# Editing a nanobody against a DUF6894 protein

The nanobody covered a mixed surface on its target, a DUF6894 domain-containing protein from the Rhizobium/Agrobacterium group. The site took in strand, helix and loop residues, with hydrophobic side chains lying among acidic and basic ones. All structures and effects on binding described here were computed by a model, not measured.

Target sequence: MPRFYFNVVSNAGMVIDLEGSDLATIEDARREAVQDARALMSQAVLSGRDISARKIHICDERGTVLLIVAFTDTIRRAD

Starting nanobody: EVQLVESGGGVVQPGGSLRLSCAASGFTISERSMYWYRQAAGIERELIASIFSSGRTYYVDSVKGRFTISRDNSENTMYLQMNSLRAEDTGLYYCTAPLPGLRAPYFAEDVGYWGQGTLVTVSS

Co-folded model of the target and the binder:
Amino acid sequence: MPRFYFNVVSNAGMVIDLEGSDLATIEDARREAVQDARALMSQAVLSGRDISARKIHICDERGTVLLIVAFTDTIRRAD
Amino acid sequence: EVQLVESGGGVVQPGGSLRLSCAASGFTISERSMYWYRQAAGIERELIASIFSSGRTYYVDSVKGRFTISRDNSENTMYLQMNSLRAEDTGLYYCTAPLPGLRAPYFAEDVGYWGQGTLVTVSS
Repeated sequence: MPRFYFNVVSNAGMVIDLEGSDLATIEDARREAVQDARALMSQAVLSGRDISARKIHICDERGTVLLIVAFTDTIRRAD
Repeated sequence: EVQLVESGGGVVQPGGSLRLSCAASGFTISERSMYWYRQAAGIERELIASIFSSGRTYYVDSVKGRFTISRDNSENTMYLQMNSLRAEDTGLYYCTAPLPGLRAPYFAEDVGYWGQGTLVTVSS
């Protein structure tokens, strides 16, 4: 089962995912990144912070960026 | 309600040992990654040790080989065993945990609440 790493990138820096996650496919990894982005944004809104400029870089074990999930792309404006 | 309470700090001579505790309530520690941070005076909080939900651990170079992170699931408590303590280890020590189900790491600024921490003073 491939291992994917979810590095979180902001304007101020980057937090490296040191553990990684074993997931069957890159699309599974994309779905997890979308859920994580939404969870992080939900918590930030409760404290009055907008972190929607962040991105998750989904990487392989060699550090190659396979996919980028922008936080803004995980939500839609309702109006 | 999720709570994390740090304890076990104190004053110790260089070369000494301390064991810090992080007592958790409101969630099961074995289901999440957990972290230790420390803050020396005038410096930003720095991540020093991690224990992942898998049981794997990570340490920054400055503490590697001297500090051991562990947890006791029956007591819902994480520990930091600190050996061969040095003056530069002096500071406030904090534990944190991520949101449930989160796979991505997070910045220190995403921590919604820092406890009081537990003070470690290494002095001759």

Residues are numbered sequentially along each chain, not by an antibody scheme. The binder's CDR1 and CDR2 loops met the target around L18 and E19. Its CDR3 loop reached across the target's strand residues F6, V8 and V15, the helical stretch from E32 to Q43, and the loop arginines R49 and R54. Each candidate was made by editing the running best binder, initially the starting nanobody.

## Candidate 1: S53→H/D110→K

With S53→H/D110→K, the binder was predicted to be looser than the running best. In CDR3, D110 had formed salt bridges with target R49 and R54, while S53 in CDR2 only grazed target E19. The candidate could not be placed reliably on the target. A lysine facing two arginines plausibly caused repulsion, although the histidine may have contributed.

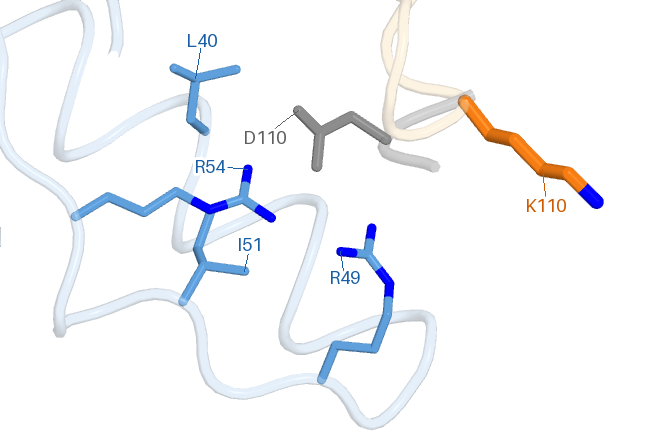
The D110→K edit, with the old side chain in gray, the new one in orange, and target L40, R49, I51 and R54 in blue. In every panel, a dashed line is a polar contact in that particular model; some don't hold up in repeat predictions, and the text doesn't count them.

## Candidate 2: Y106→W/E109→Q

The prediction for Y106→W/E109→Q, both in CDR3, pointed to a loss of affinity. Binder E109 had made a salt bridge with target R54 and a backbone hydrogen bond to R49, whereas binder Y106 just brushed target V15 and L40. No dependable arrangement emerged for the edited complex. Either the lost charge or the bulkier ring could have been responsible.

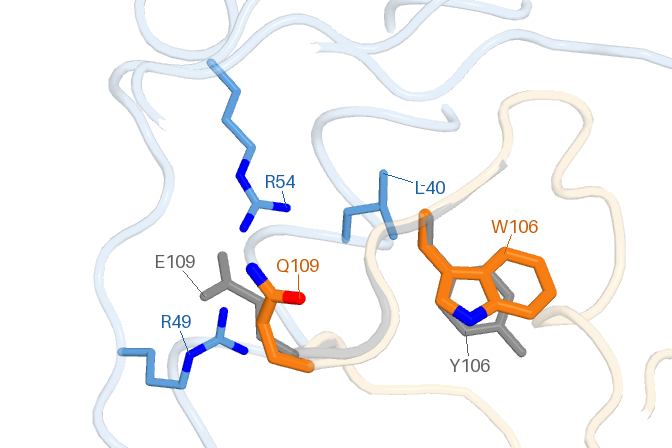
Y106→W/E109→Q beside target L40, R49 and R54.

## Candidate 3: L102→H/F107→Y

Introduced into CDR3, L102→H/F107→Y compromised the predicted affinity. Binder L102 had rested against target D36 and L40, and binder F107 against target S10, G13, M14, V15 and R54. The new side chains could not be located with confidence. Both edits added polar groups, which may have been costly to bury.

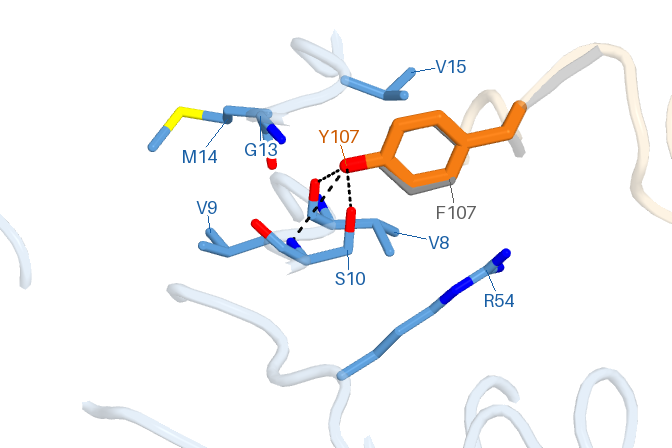
F107→Y with target residues including S10, M14, V15 and R54.

## Candidate 4: S54→Q/Y58→W

The CDR2 edits S54→Q/Y58→W left modelled binding on par with the running best. The tryptophan lay against target L18 as the tyrosine had. The glutamine, like the serine, skimmed target E19, and also lightly reached R3. Elsewhere, binder R103 lost its packing against target F6. The larger side chains apparently found little extra to hold, and they were not kept.

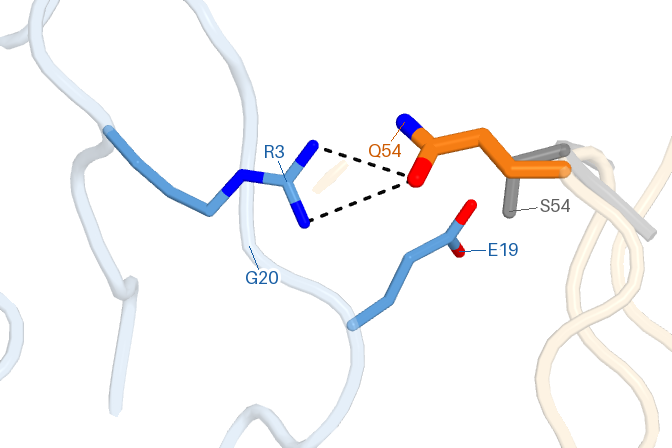
S54→Q near target R3, E19 and G20.

## Candidate 5: R56→S/P105→L

Modelling flagged R56→S/P105→L as a possible affinity loss. In CDR2, R56 had hydrogen-bonded to the backbone of target E19 while sitting near the like charge of target R3. In CDR3, P105 had nestled against target V8, V15 and D17. The candidate's placement was uncertain. Any relief from repulsion was presumably outweighed by losing the hydrogen bond, proline's compact rigidity, or both.

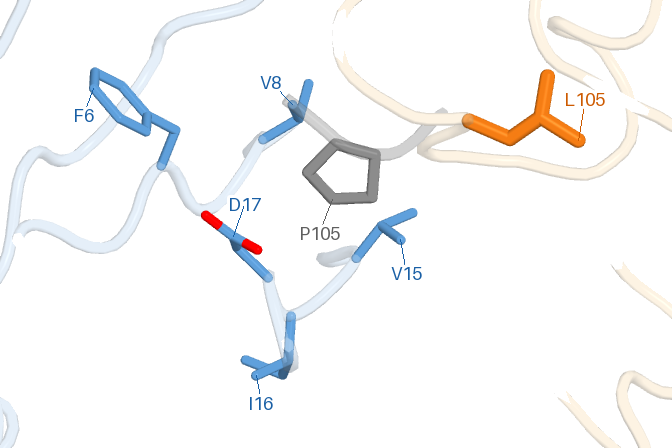
P105→L, overlaid on the earlier design's pose, with target V8, V15 and D17.

## Candidate 6: R103→F

On its own, R103→F in CDR3 lowered the computed affinity. The arginine had packed against target F6, S21 and E32, with a hydrogen bond to S21 and a salt bridge to E32. Phenylalanine kept that packing and a backbone hydrogen bond to target D36, and even reached target L23, but lost both polar side-chain interactions. Extra hydrophobic contact seemed a poor trade for positive charge beside an acidic patch.

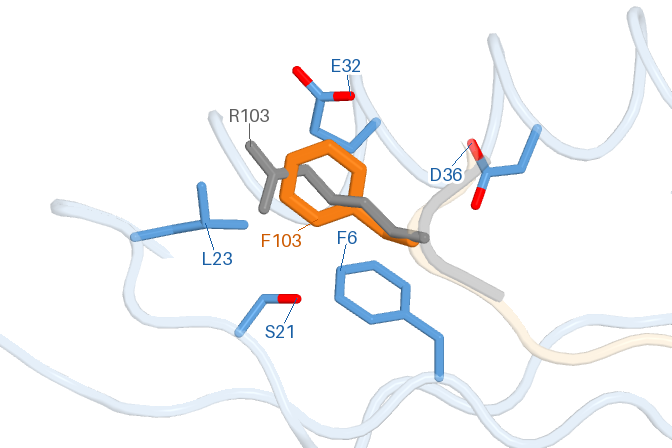
R103→F among target F6, S21, L23, E32 and D36.

## Candidate 7: S33→H/A104→W

A binder carrying S33→H/A104→W was expected to hold more loosely than the running best. S33 in CDR1 had hydrogen-bonded to target E19. A104 in CDR3 had sat against target D36 and made a backbone hydrogen bond to it. No trustworthy complex resulted. Tryptophan may have been too large for alanine's place, though its effect was not separated from the histidine's.

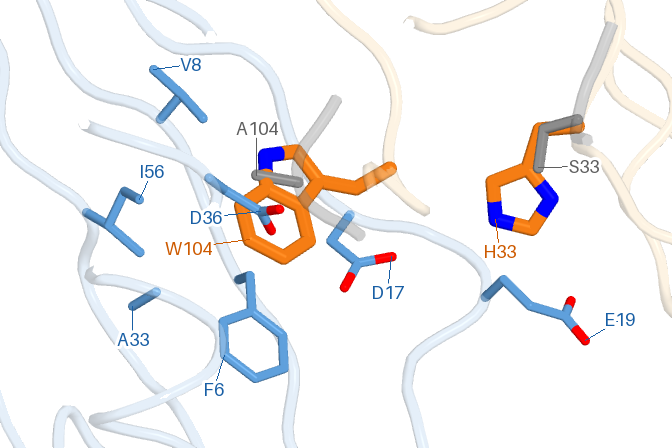
S33→H/A104→W with target residues including F6, V8, E19 and D36.

## Candidate 8: L99→F

For L99→F, the calculation indicated an affinity loss. This CDR3 leucine had leaned on target A39 and Q43, and with phenylalanine the binding geometry was unresolved. A rigid aromatic ring may have fitted that helical surface less well. The starting nanobody remained the running best.

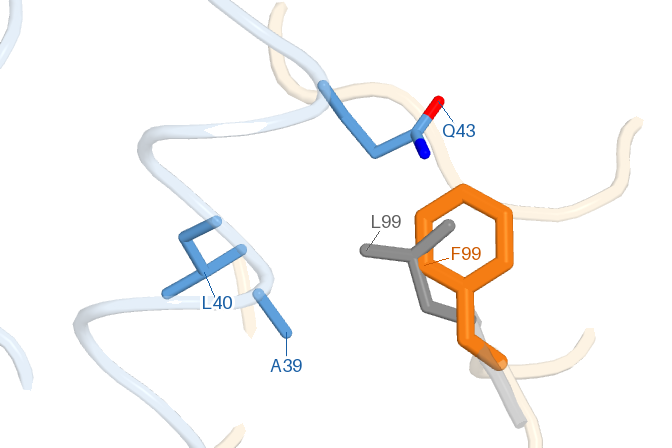
L99→F next to target A39, L40 and Q43.

## Candidate 9: R103→K

Introduced into the binder, R103→K improved the predicted affinity. Lysine retained the packing against target F6 and E32 and the backbone hydrogen bond to D36, but gave up the contacts with S21 and the salt bridge to E32. The contacts therefore did not explain the gain, although a slimmer side chain that stayed positive may have suited this acidic site. This candidate became the running best.

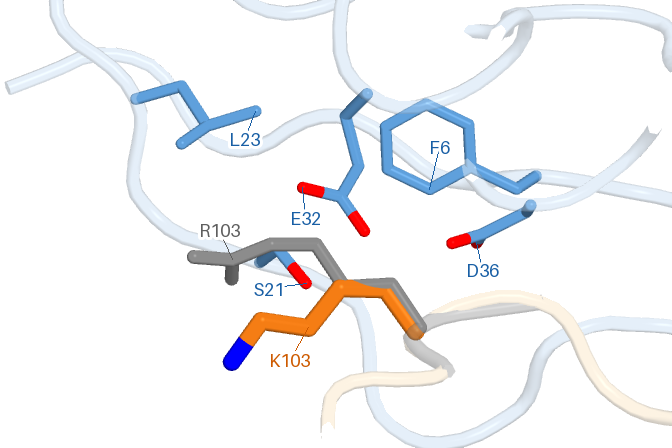
R103→K among target F6, S21, E32 and D36.

## Candidate 10: S33→K/Y106→Q

With S33→K/Y106→Q, binding was modelled as tighter than in the running best. Binder K33 replaced a hydrogen bond to target E19 with a salt bridge. Binder Q106 packed against target L40 and hydrogen-bonded to Q43, where tyrosine had made only glancing contacts. Binder F107 also gained contact with target V8, while binder D110 lost a backbone hydrogen bond to target Q43. Either edit could have supplied the benefit, and both were carried forward.

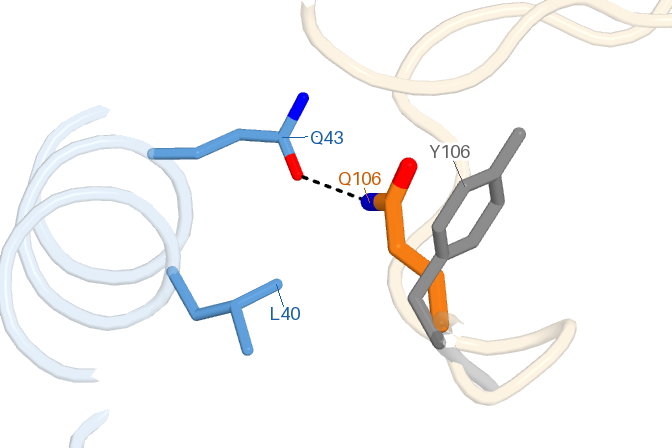
Y106→Q beside target L40 and Q43.

## Candidate 11: L102→W

L102→W registered as a predicted loss of affinity. Tryptophan lay against target A39 and L40, rather than D36 and L40, and binder L99 lost its hold on target A39 and Q43. Binder K103 gained packing with target S21, and binder D110 regained its bond to target Q43. The large ring probably displaced its neighbour on the helix, and the edit was dropped.

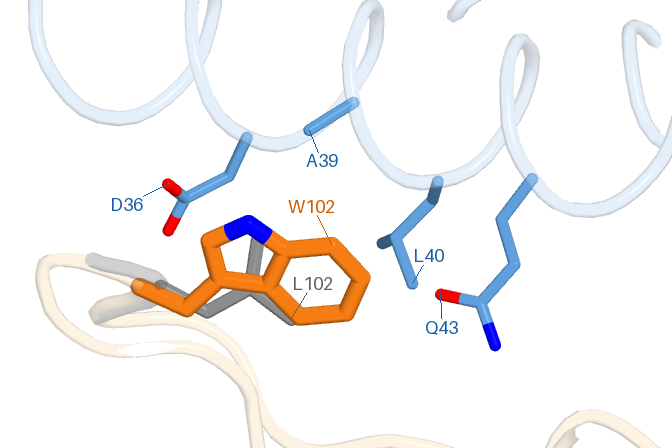
L102→W with target D36, A39, L40 and Q43.

## Candidate 12: V111→F/G112→A

Placed late in CDR3, V111→F/G112→A raised the computed affinity. Neither valine nor phenylalanine contacted the target consistently, and alanine added only a light touch on target Q43. Direct contacts explained little. Replacing a flexible glycine or changing the loop's internal packing may have steadied CDR3. Both edits joined the running best.

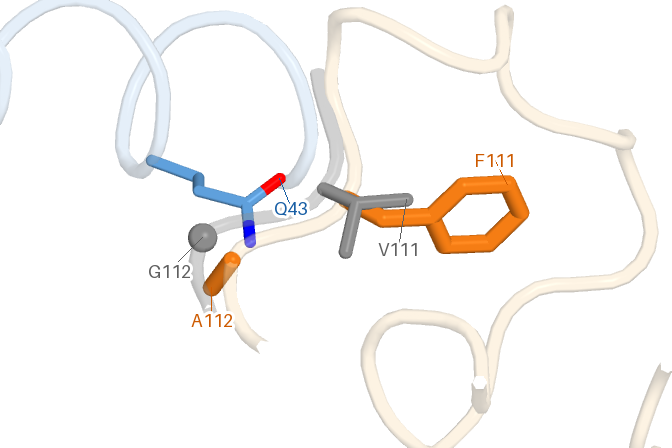
V111→F/G112→A near target Q43.

## Candidate 13: L102→P/F107→K

The binder with L102→P/F107→K was predicted to be far looser than the running best. Binder L102 had covered target D36 and L40, and binder F107 a broad patch that included target V8, M14, V15 and R54. No convincing docked structure was found. Proline could have distorted the loop, and lysine could have brought an unwelcome charge onto a largely uncharged patch bordered by arginine.

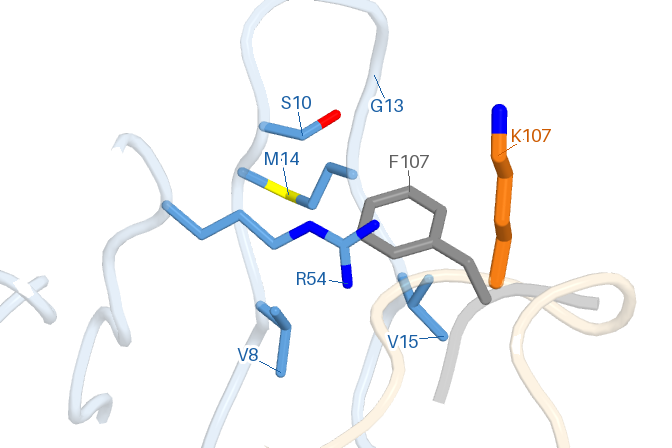
F107→K, overlaid on the earlier design's pose, with target V8, M14, V15 and R54.

## Candidate 14: P98→A

The prediction for P98→A pointed to an affinity gain. Neither residue at this early CDR3 position made lasting contact with the target. Elsewhere, binder E109 picked up a backbone hydrogen bond to target R49, binder F52 lost contact with target L18, and binder Q106 lost its hydrogen bond to target Q43. These mixed changes gave no clear explanation, though the loop may have settled differently. The edit was kept.

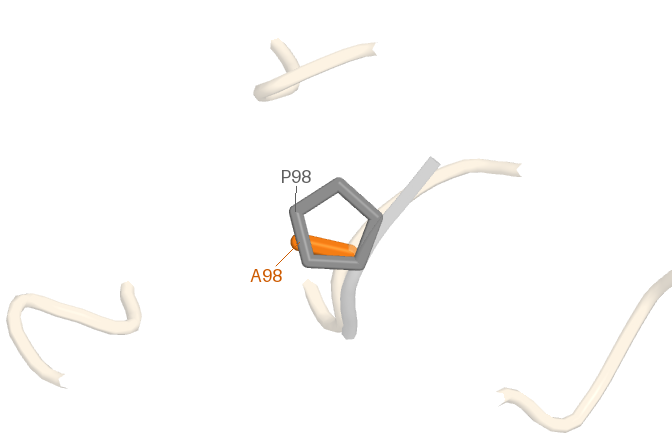
P98→A, with no target residue close enough to be drawn.

## Candidate 15: K33→S/L102→V

Together, K33→S/L102→V roughly conserved the predicted affinity. Serine gave up the salt bridge to target E19, while valine preserved leucine's packing against target D36 and L40. Unless the two edits offset each other, the salt bridge was dispensable here and a smaller aliphatic residue sufficed at binder position 102. The running best was unchanged.

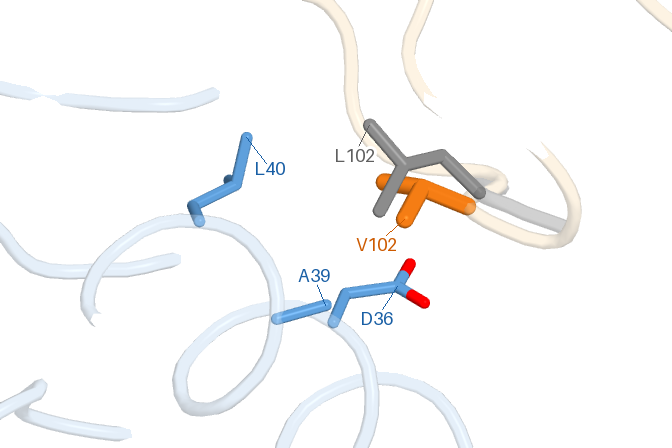
L102→V beside target D36, A39 and L40.

## Candidate 16: L102→V/K103→V

With L102→V/K103→V, binding was expected to be looser than in the running best. Binder V102 still met target D36 and L40, and binder V103 kept the packing against target F6 and E32 and the backbone bond to D36. The contacts thus revealed no cause. Because L102→V had appeared in a neutral candidate and R103→F had also fared worse, the missing positive charge was the likelier reason. Neither edit was kept.

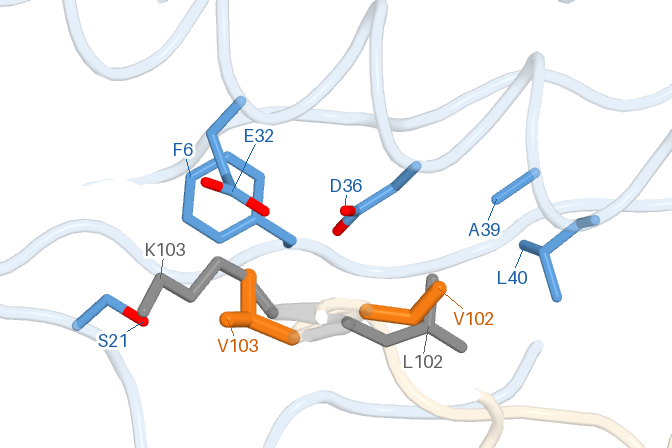
L102→V/K103→V with target F6, E32, D36 and L40.

## The final design

Candidate 14 was the best overall, with predicted binding far better than the start and a confidently modelled interface. It carried S33→K/P98→A/R103→K/Y106→Q/V111→F/G112→A.

Final nanobody: EVQLVESGGGVVQPGGSLRLSCAASGFTISERKMYWYRQAAGIERELIASIFSSGRTYYVDSVKGRFTISRDNSENTMYLQMNSLRAEDTGLYYCTAALPGLKAPQFAEDFAYWGQGTLVTVSS

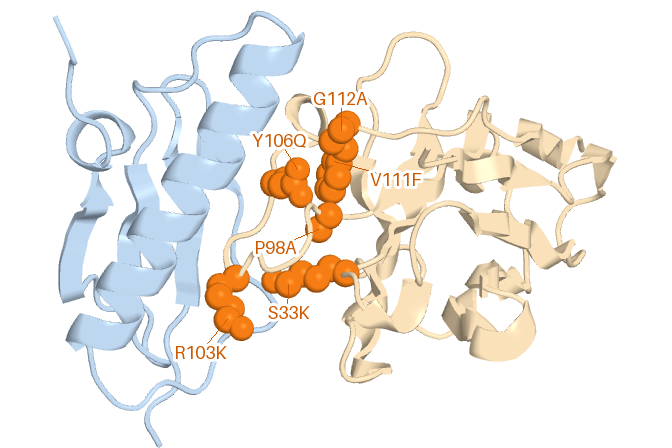
The whole final complex, with the target in pale blue, the binder in pale orange, and side chains that differ from the start as orange spheres.

## What this target wants from a binder

The predictions favored an interface carried mainly by CDR3. Binder position 103 did best with a positive side chain near target E32 and D36, lysine more so than arginine. Along the target helix, moderate aliphatic residues were preferred: leucine at binder position 99, and leucine or perhaps valine at 102. Aromatic replacements at each of these three positions lowered predicted affinity.

Evidence from paired edits was less certain. It favored keeping the binder's small A104 and P105, its hydrophobic F107 on the target strands, and its acidic E109 and D110 opposite target R49 and R54. Binder K33 and Q106 helped as a pair, although the salt bridge from K33 appeared optional. Positions with little direct contact mattered too, with alanine favored at binder position 98 and F111 favored together with A112.

The predictions argued against crowding the helix with large rings or removing the charge at binder position 103. More tentatively, they disfavored neutralizing or reversing the binder's acidic pair. The largest predicted loss came from combining proline at binder position 102 with lysine at 107.